Scientist: The target is a UBC core domain-containing protein from Venturia, possibly just one domain of it, and the binder is a 91-residue minibinder.

Target: MTDPFTAINKEVRTFQIAPPQHISAHPISLYTNPYLWTATITGPPNSPYAGGKFNLTLRLPEDYPTSAPDIRFETKIYHPNVNARGEVGMGTRMGLLTSFEVSKVLMVVYEVLIMPEVEDAVEKGVAEVYEEDLAEFEKVAGLWTRRFAMG

Starting design: MRRRERRRLRLRKMIERFISLLNTMSSEDAAEVFLLHFARLYEYSEEAGLDPKLLARLKRMFRRYRERGEEITKDEVIEILEELLERLRAS

How does the binder sit?

Colleague: Its first helix runs along the target's Tyr110, Ile114, Tyr130 and Leu134. Its second faces the target's Leu96, Leu97 and Met115, among the charged Arg93, Glu111, Glu117 and Glu119. Every structure here, and every gain, loss or tie, is computed rather than measured.

Scientist: Take L36R/R40K, in the second helix. Binder Leu36 rests on target Leu96 and Leu97, while binder Arg40 pairs with Glu117 and Glu119 but lies against the target's positive Arg93. What happens?

Colleague: The predicted effect is strongly positive, and this mutant becomes the working design. Arg36 keeps both leucine contacts, reaches target Val108 and forms a salt bridge with Glu111. Lys40 retains its acidic partners without crowding Arg93. Better charge matching probably helps, though the two substitutions cannot be credited separately.

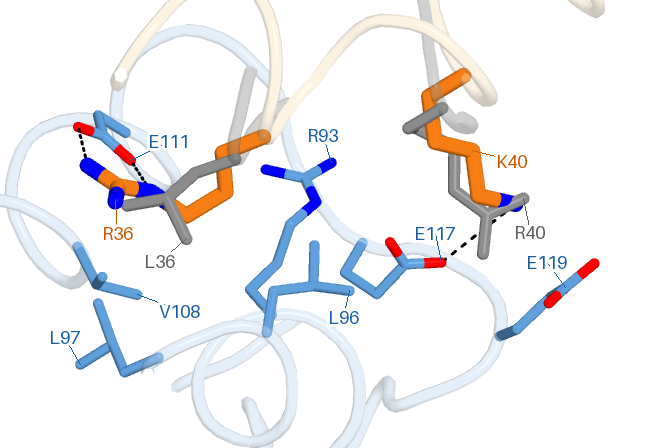
L36R/R40K near target Arg93, Leu96, Glu111 and Glu117, with old side chains gray, new ones orange and target residues blue. Throughout, dashed lines are the polar contacts of just the one model drawn; the discussion ignores those that don't recur across predictions.

Scientist: What about K13A? In the first helix, binder Lys13 touches target Leu134 and makes a salt bridge with Glu138.

Colleague: Predicted affinity is essentially unchanged, so Lys13 stays. Alanine loses the bridge and only grazes Leu134. That bridge seems dispensable, perhaps because binder Arg17 also pairs with Glu138.

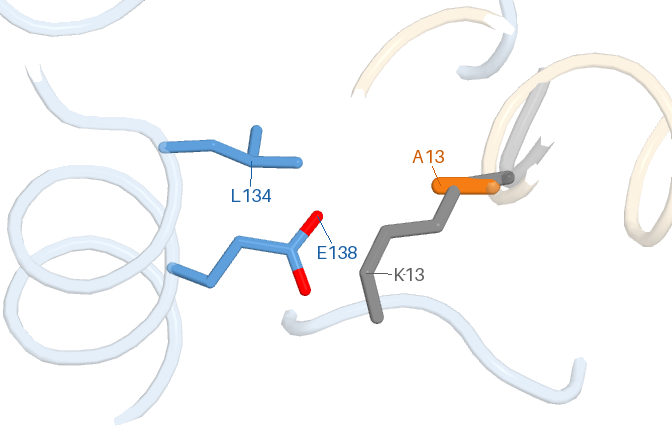
K13A beside target Leu134 and Glu138.

Scientist: And R17S? Besides that pairing, binder Arg17 hydrogen-bonds to the backbone of target Asn46 and lies against Asn46, Ser47 and Ile114.

Colleague: This is expected to reduce affinity, so Arg17 remains. Serine touches Ile114 and bonds to the backbone of target Pro45, but loses the other partners. It is probably too short to link that loop with Glu138.

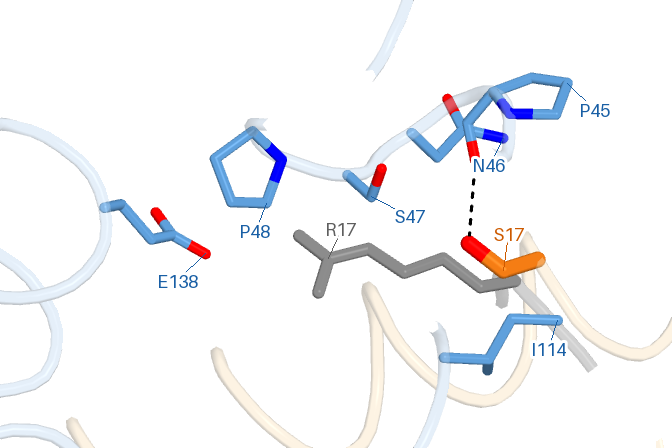
R17S among target Pro45, Asn46, Ile114 and Glu138.

Scientist: How does R36H fare? Binder Arg36 covers target Leu96, Leu97 and Val108 while pairing with Glu111.

Colleague: The predicted effect is strongly negative, and the working design keeps arginine. Histidine holds on to Leu96 alone. Shorter and mostly uncharged, it apparently can neither span the hydrophobic patch nor replace the salt bridge.

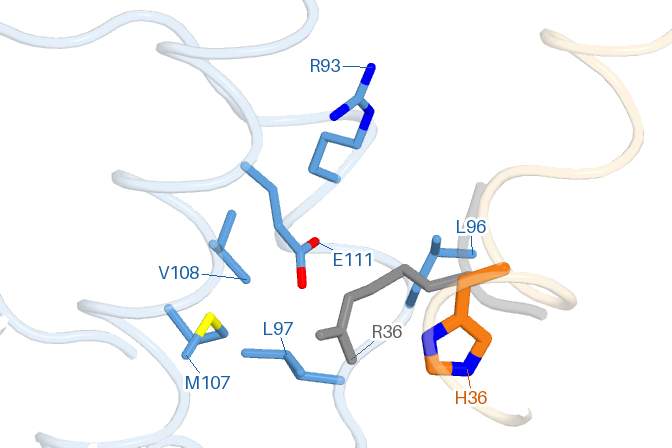
R36H facing target Leu96, Leu97, Val108 and Glu111.

Scientist: K13R changes the binder lysine that meets target Leu134 and Glu138. What follows?

Colleague: The predicted effect is neutral, and lysine is retained. Arginine makes the same contacts, salt bridge included. Together with the alanine result, this suggests a tolerant position.

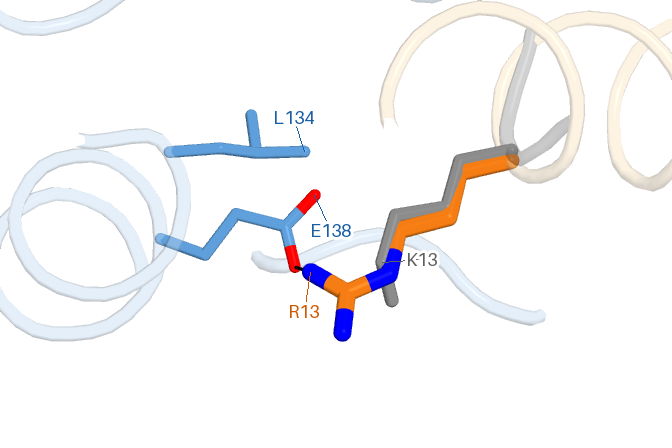
K13R next to target Leu134 and Glu138.

Scientist: Consider M14S. Binder Met14, in the first helix, lies against target Met115 and Tyr130.

Colleague: It is expected to enhance affinity and joins the working design. Serine still touches Met115 but leaves Tyr130. Elsewhere, binder Phe18 meets target Glu111 and binder Arg6 bonds to the backbone of Glu131, while binder Lys13 and Leu41 lose some packing. A smaller side chain may let the helix settle more favorably.

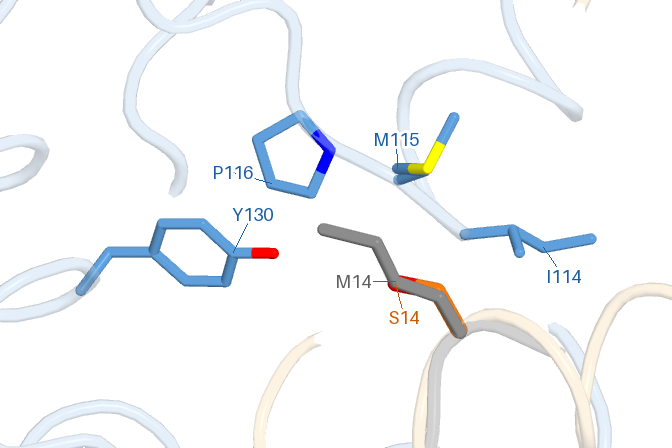
M14S near target Ile114, Met115 and Tyr130.

Scientist: What does L9M do, where binder Leu9 rests on target Leu134?

Colleague: No real shift in affinity is predicted, so leucine stays. Methionine meets the same residue, and either hydrophobic side chain seems adequate.

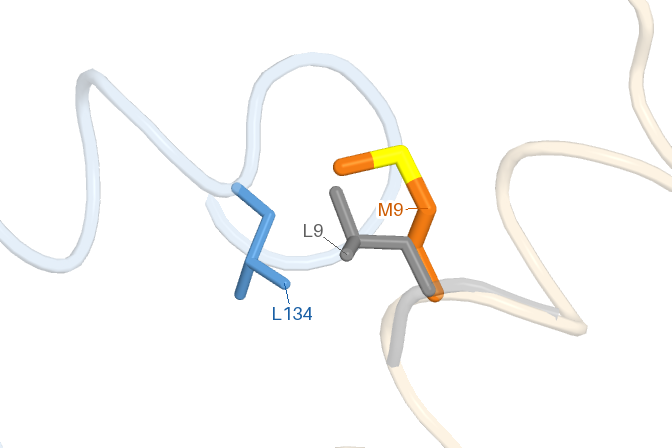
L9M against target Leu134.

Scientist: Now R17K/H37D. Binder Arg17 links the target's Asn46 loop to Glu138. Binder His37 hydrogen-bonds to target Arg93 and touches Glu111 and Met115.

Colleague: A large drop in affinity is predicted, and neither is kept. Lys17 preserves the packing but loses the backbone bond and salt bridge. Asp37 pairs with Arg93, yet brings negative charge close to Glu111, and binder Lys40 loses its bridge to Glu119. Either substitution could be responsible.

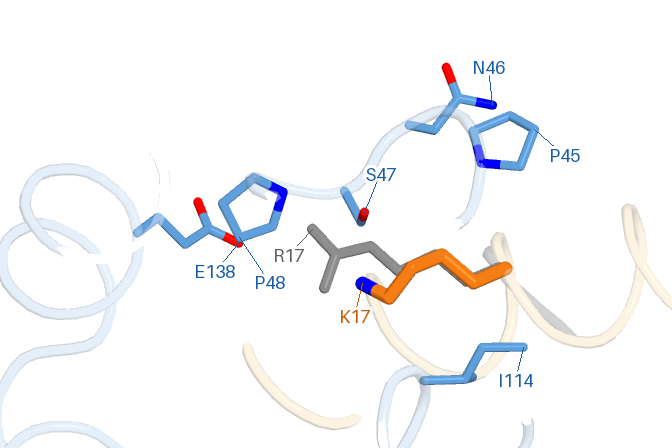
R17K among target Asn46, Ser47, Ile114 and Glu138.

Scientist: What of L21W/R36F? Binder Leu21 sits on target Met107, Tyr110 and Ile114, and binder Arg36 joins the Leu96 patch to Glu111.

Colleague: The predicted effect is strongly negative, so both are dropped. The rings keep the old neighbors and both touch Glu111, but phenylalanine cannot form a salt bridge. Binder Phe18 also loses Ile114 and Met115, and binder Met25 loses Met107. Lost charge and displacement by bulky rings are both plausible causes.

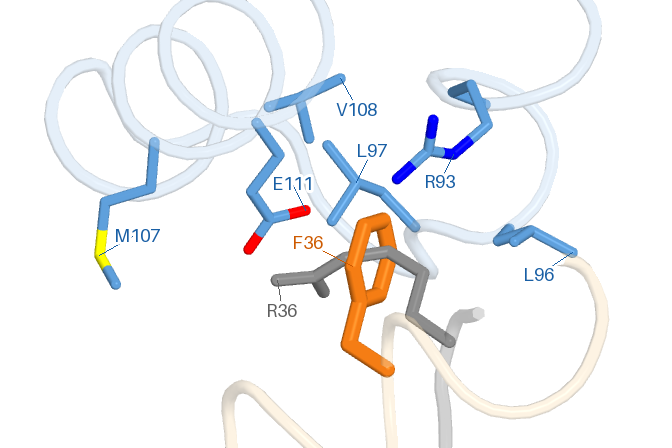
R36F facing target Leu96, Leu97, Val108 and Glu111.

Scientist: And Y44F? Binder Tyr44, in the second helix, leans on target Met115.

Colleague: Computed affinity holds about level, and tyrosine remains. Phenylalanine makes the same contact, suggesting that the hydroxyl adds little.

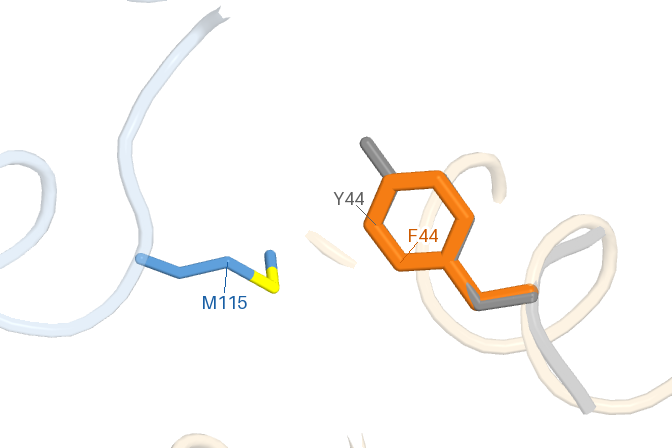
Y44F beside target Met115.

Scientist: How about S14N/F18N? Binder Ser14 touches target Met115, and binder Phe18 lies across Glu111, Ile114 and Met115.

Colleague: The pair is expected to reduce affinity and is not adopted. Asn14 still meets Met115, but Asn18 only brushes Ile114 and Met115. Losing the ring's hydrophobic cover is a likely cost, although extra bulk at position 14 may contribute.

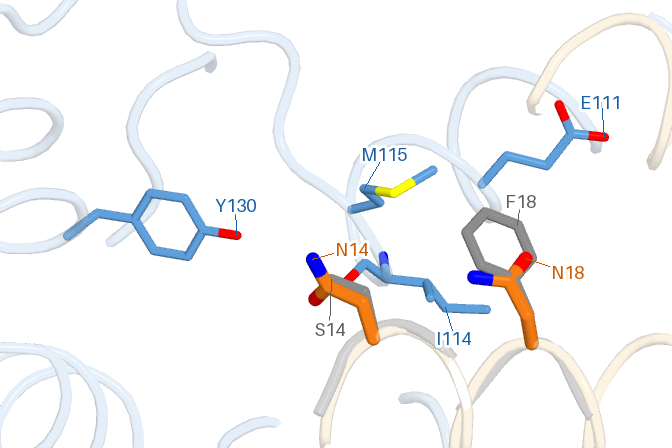
S14N/F18N near target Glu111, Ile114 and Met115.

Scientist: Then M25V/R36M. Binder Met25, in the loop between the helices, contacts target Met107. Binder Arg36 has its hydrophobic patch and its bridge to Glu111.

Colleague: Predicted affinity falls sharply, so the working design stands. Valine hardly reaches Met107. Met36 keeps Leu96 and Leu97 but loses Val108 and the bridge. That fits the other replacements of Arg36, though valine may share the blame.

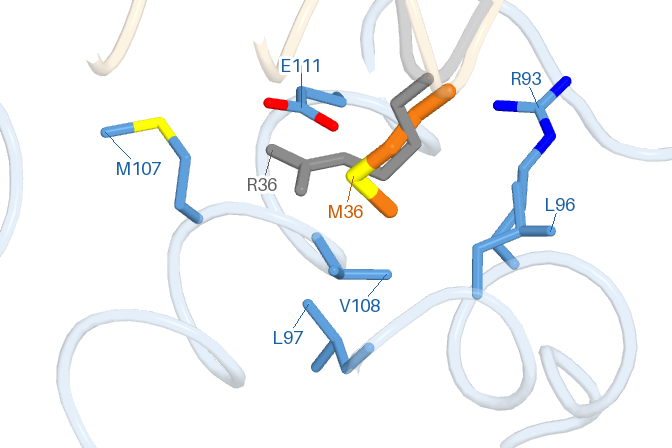
R36M facing target Leu96, Leu97, Val108 and Glu111.

Scientist: What happens with S14H, at the binder serine resting on target Met115?

Colleague: The predicted effect is negative, and serine stays. Histidine adds hydrogen bonds to target Tyr130 and the backbone of Ile114. However, the binder's Arg6 loses its bond to Glu131, its Phe18 leaves Glu111, and its His37 loses the bond to Arg93. As with methionine, a larger residue may shift the fit at a cost elsewhere.

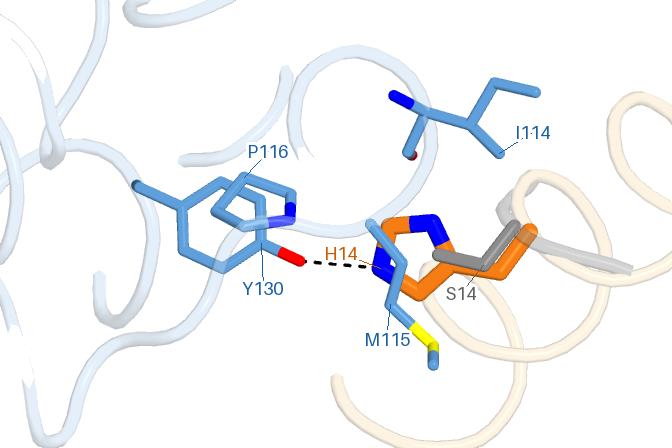
S14H near target Ile114, Met115 and Tyr130.

Scientist: Take H37V. Binder His37 hydrogen-bonds to target Arg93 and contacts Arg93, Glu111 and Met115.

Colleague: This substitution is expected to enhance affinity, and it enters the working design. Valine makes only glancing contact with Glu111 and Met115, while binder Lys40 now rests on Met115. The contacts don't readily explain the gain, but a small neutral residue may fit more easily between opposite charges.

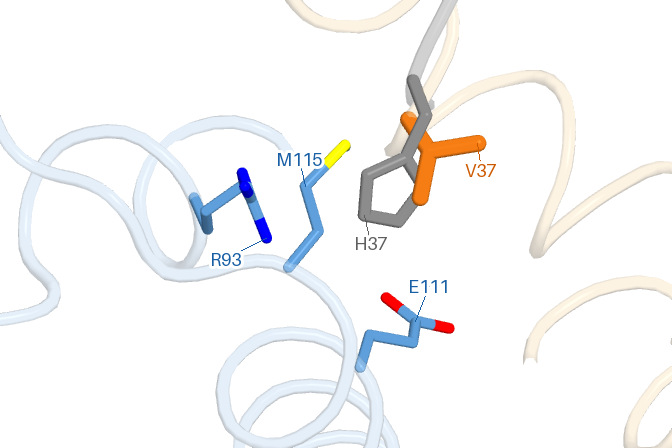
H37V among target Arg93, Glu111 and Met115.

Scientist: And D29Q? Binder Asp29, in the second helix, has no lasting contact with the target.

Colleague: The predicted effect is neutral, so aspartate remains. Glutamine finds no steady partner either, which probably explains the tie.

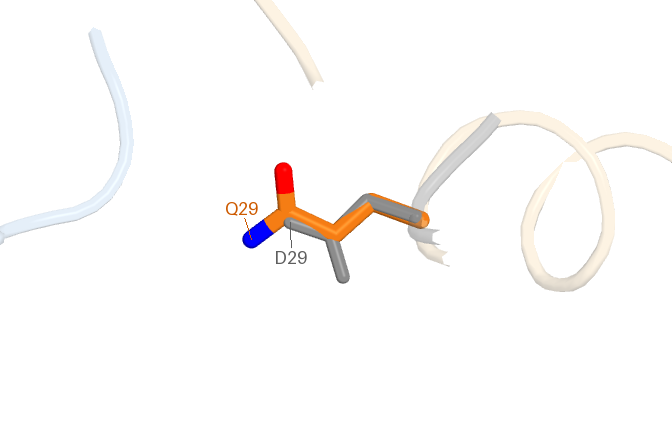
D29Q, with no target residue near enough to draw.

Scientist: What about L21E/E43N? Binder Leu21 covers target Met107, Tyr110 and Ile114, and binder Glu43 sits near the like-charged target Glu119.

Colleague: The pair is expected to reduce affinity greatly and is set aside. Glu21 hydrogen-bonds to target His22 and Tyr110 but abandons Met107 and Ile114, and binder Met25 and Arg36 lose hydrophobic contacts too. Asn43 removes the repulsion without finding a partner. Putting a charge on a hydrophobic surface is the likelier cause, though it is not isolated.

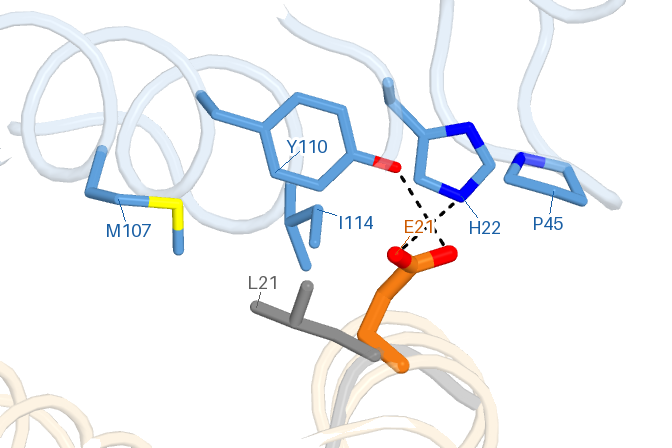
L21E near target His22, Met107, Tyr110 and Ile114.

Scientist: Consider L21I/K40E. Binder Leu21 has those same neighbors, while binder Lys40 touches target Met115 and pairs with Glu117 and Glu119.

Colleague: Here the predicted effect is negative, and neither carries forward. Isoleucine loses Met107. Glu40 gains a salt bridge to target Arg93, but gives up the lysine's bridges and sits near the negative Glu117. Poorer packing, repulsion or both could account for it.

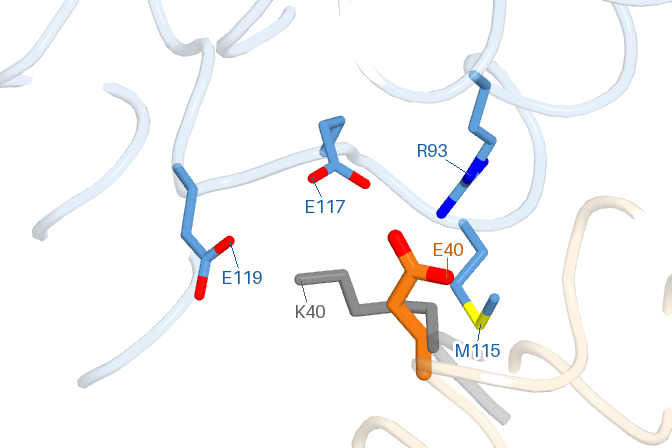
K40E among target Arg93, Met115, Glu117 and Glu119.

Scientist: And K13A/K40N? Binder Lys13 meets target Leu134 and Glu138, and binder Lys40 meets Met115, Glu117 and Glu119.

Colleague: Predicted affinity stays about the same, so both lysines remain. Alanine scarcely touches its neighbors. Asparagine keeps Met115 and hydrogen-bonds to target Arg93 and Glu117, while binder Arg6 gains a salt bridge with Glu132. These may offset the lost bridges, so position 40 does not appear to require a charge.

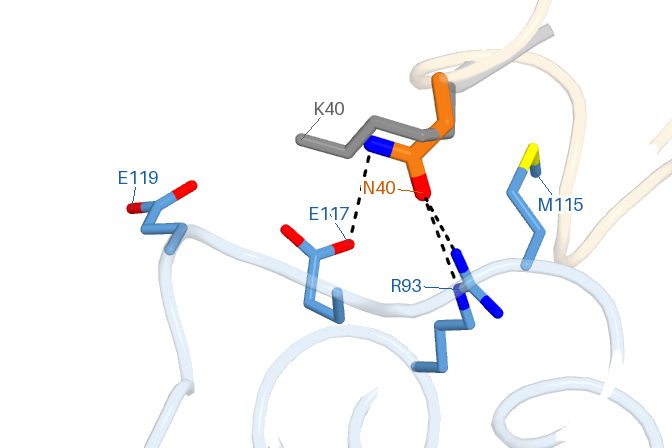
K40N among target Arg93, Met115, Glu117 and Glu119.

Scientist: Which design comes out best overall?

Colleague: The one carrying M14S/L36R/H37V/R40K. It is expected to bind far more strongly than the starting design, and its interface is modelled with confidence.

Final design: MRRRERRRLRLRKSIERFISLLNTMSSEDAAEVFLRVFAKLYEYSEEAGLDPKLLARLKRMFRRYRERGEEITKDEVIEILEELLERLRAS

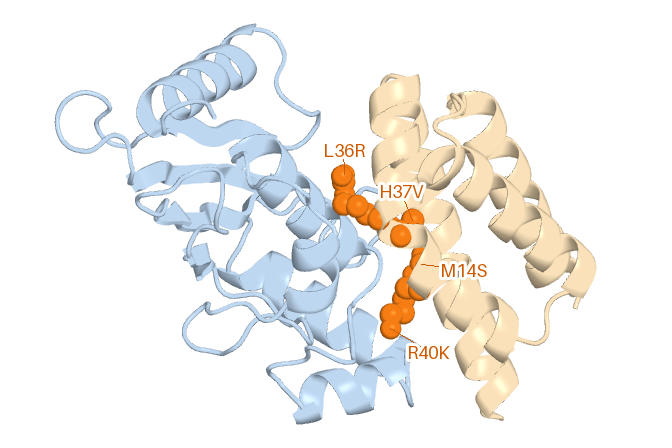
The whole final complex, with the target pale blue, the binder pale orange and side chains that differ from the start as orange spheres.

Scientist: So what does this target want from a binder?

Colleague: The predictions favor arginine at binder position 36, lying across target Leu96, Leu97 and Val108 and pairing with Glu111, and another at 17, linking the Asn46 backbone to Glu138. Between them, they appear to favor hydrophobic Phe18, Leu21 and Met25 over the target's Met107, Tyr110, Ile114 and Met115, though that evidence comes from paired substitutions.

Small side chains do best at binder positions 14 and 37, serine and valine respectively. Position 40 accepts lysine or, apparently, neutral asparagine, while 9, 13, 29 and 44 tolerate the substitutions tried. The predictions argue against replacing either key arginine or enlarging position 14 and, less directly, against acids at 21, 37 or 40. An added hydrogen bond or salt bridge is no guarantee of a predicted gain when the surrounding contacts suffer.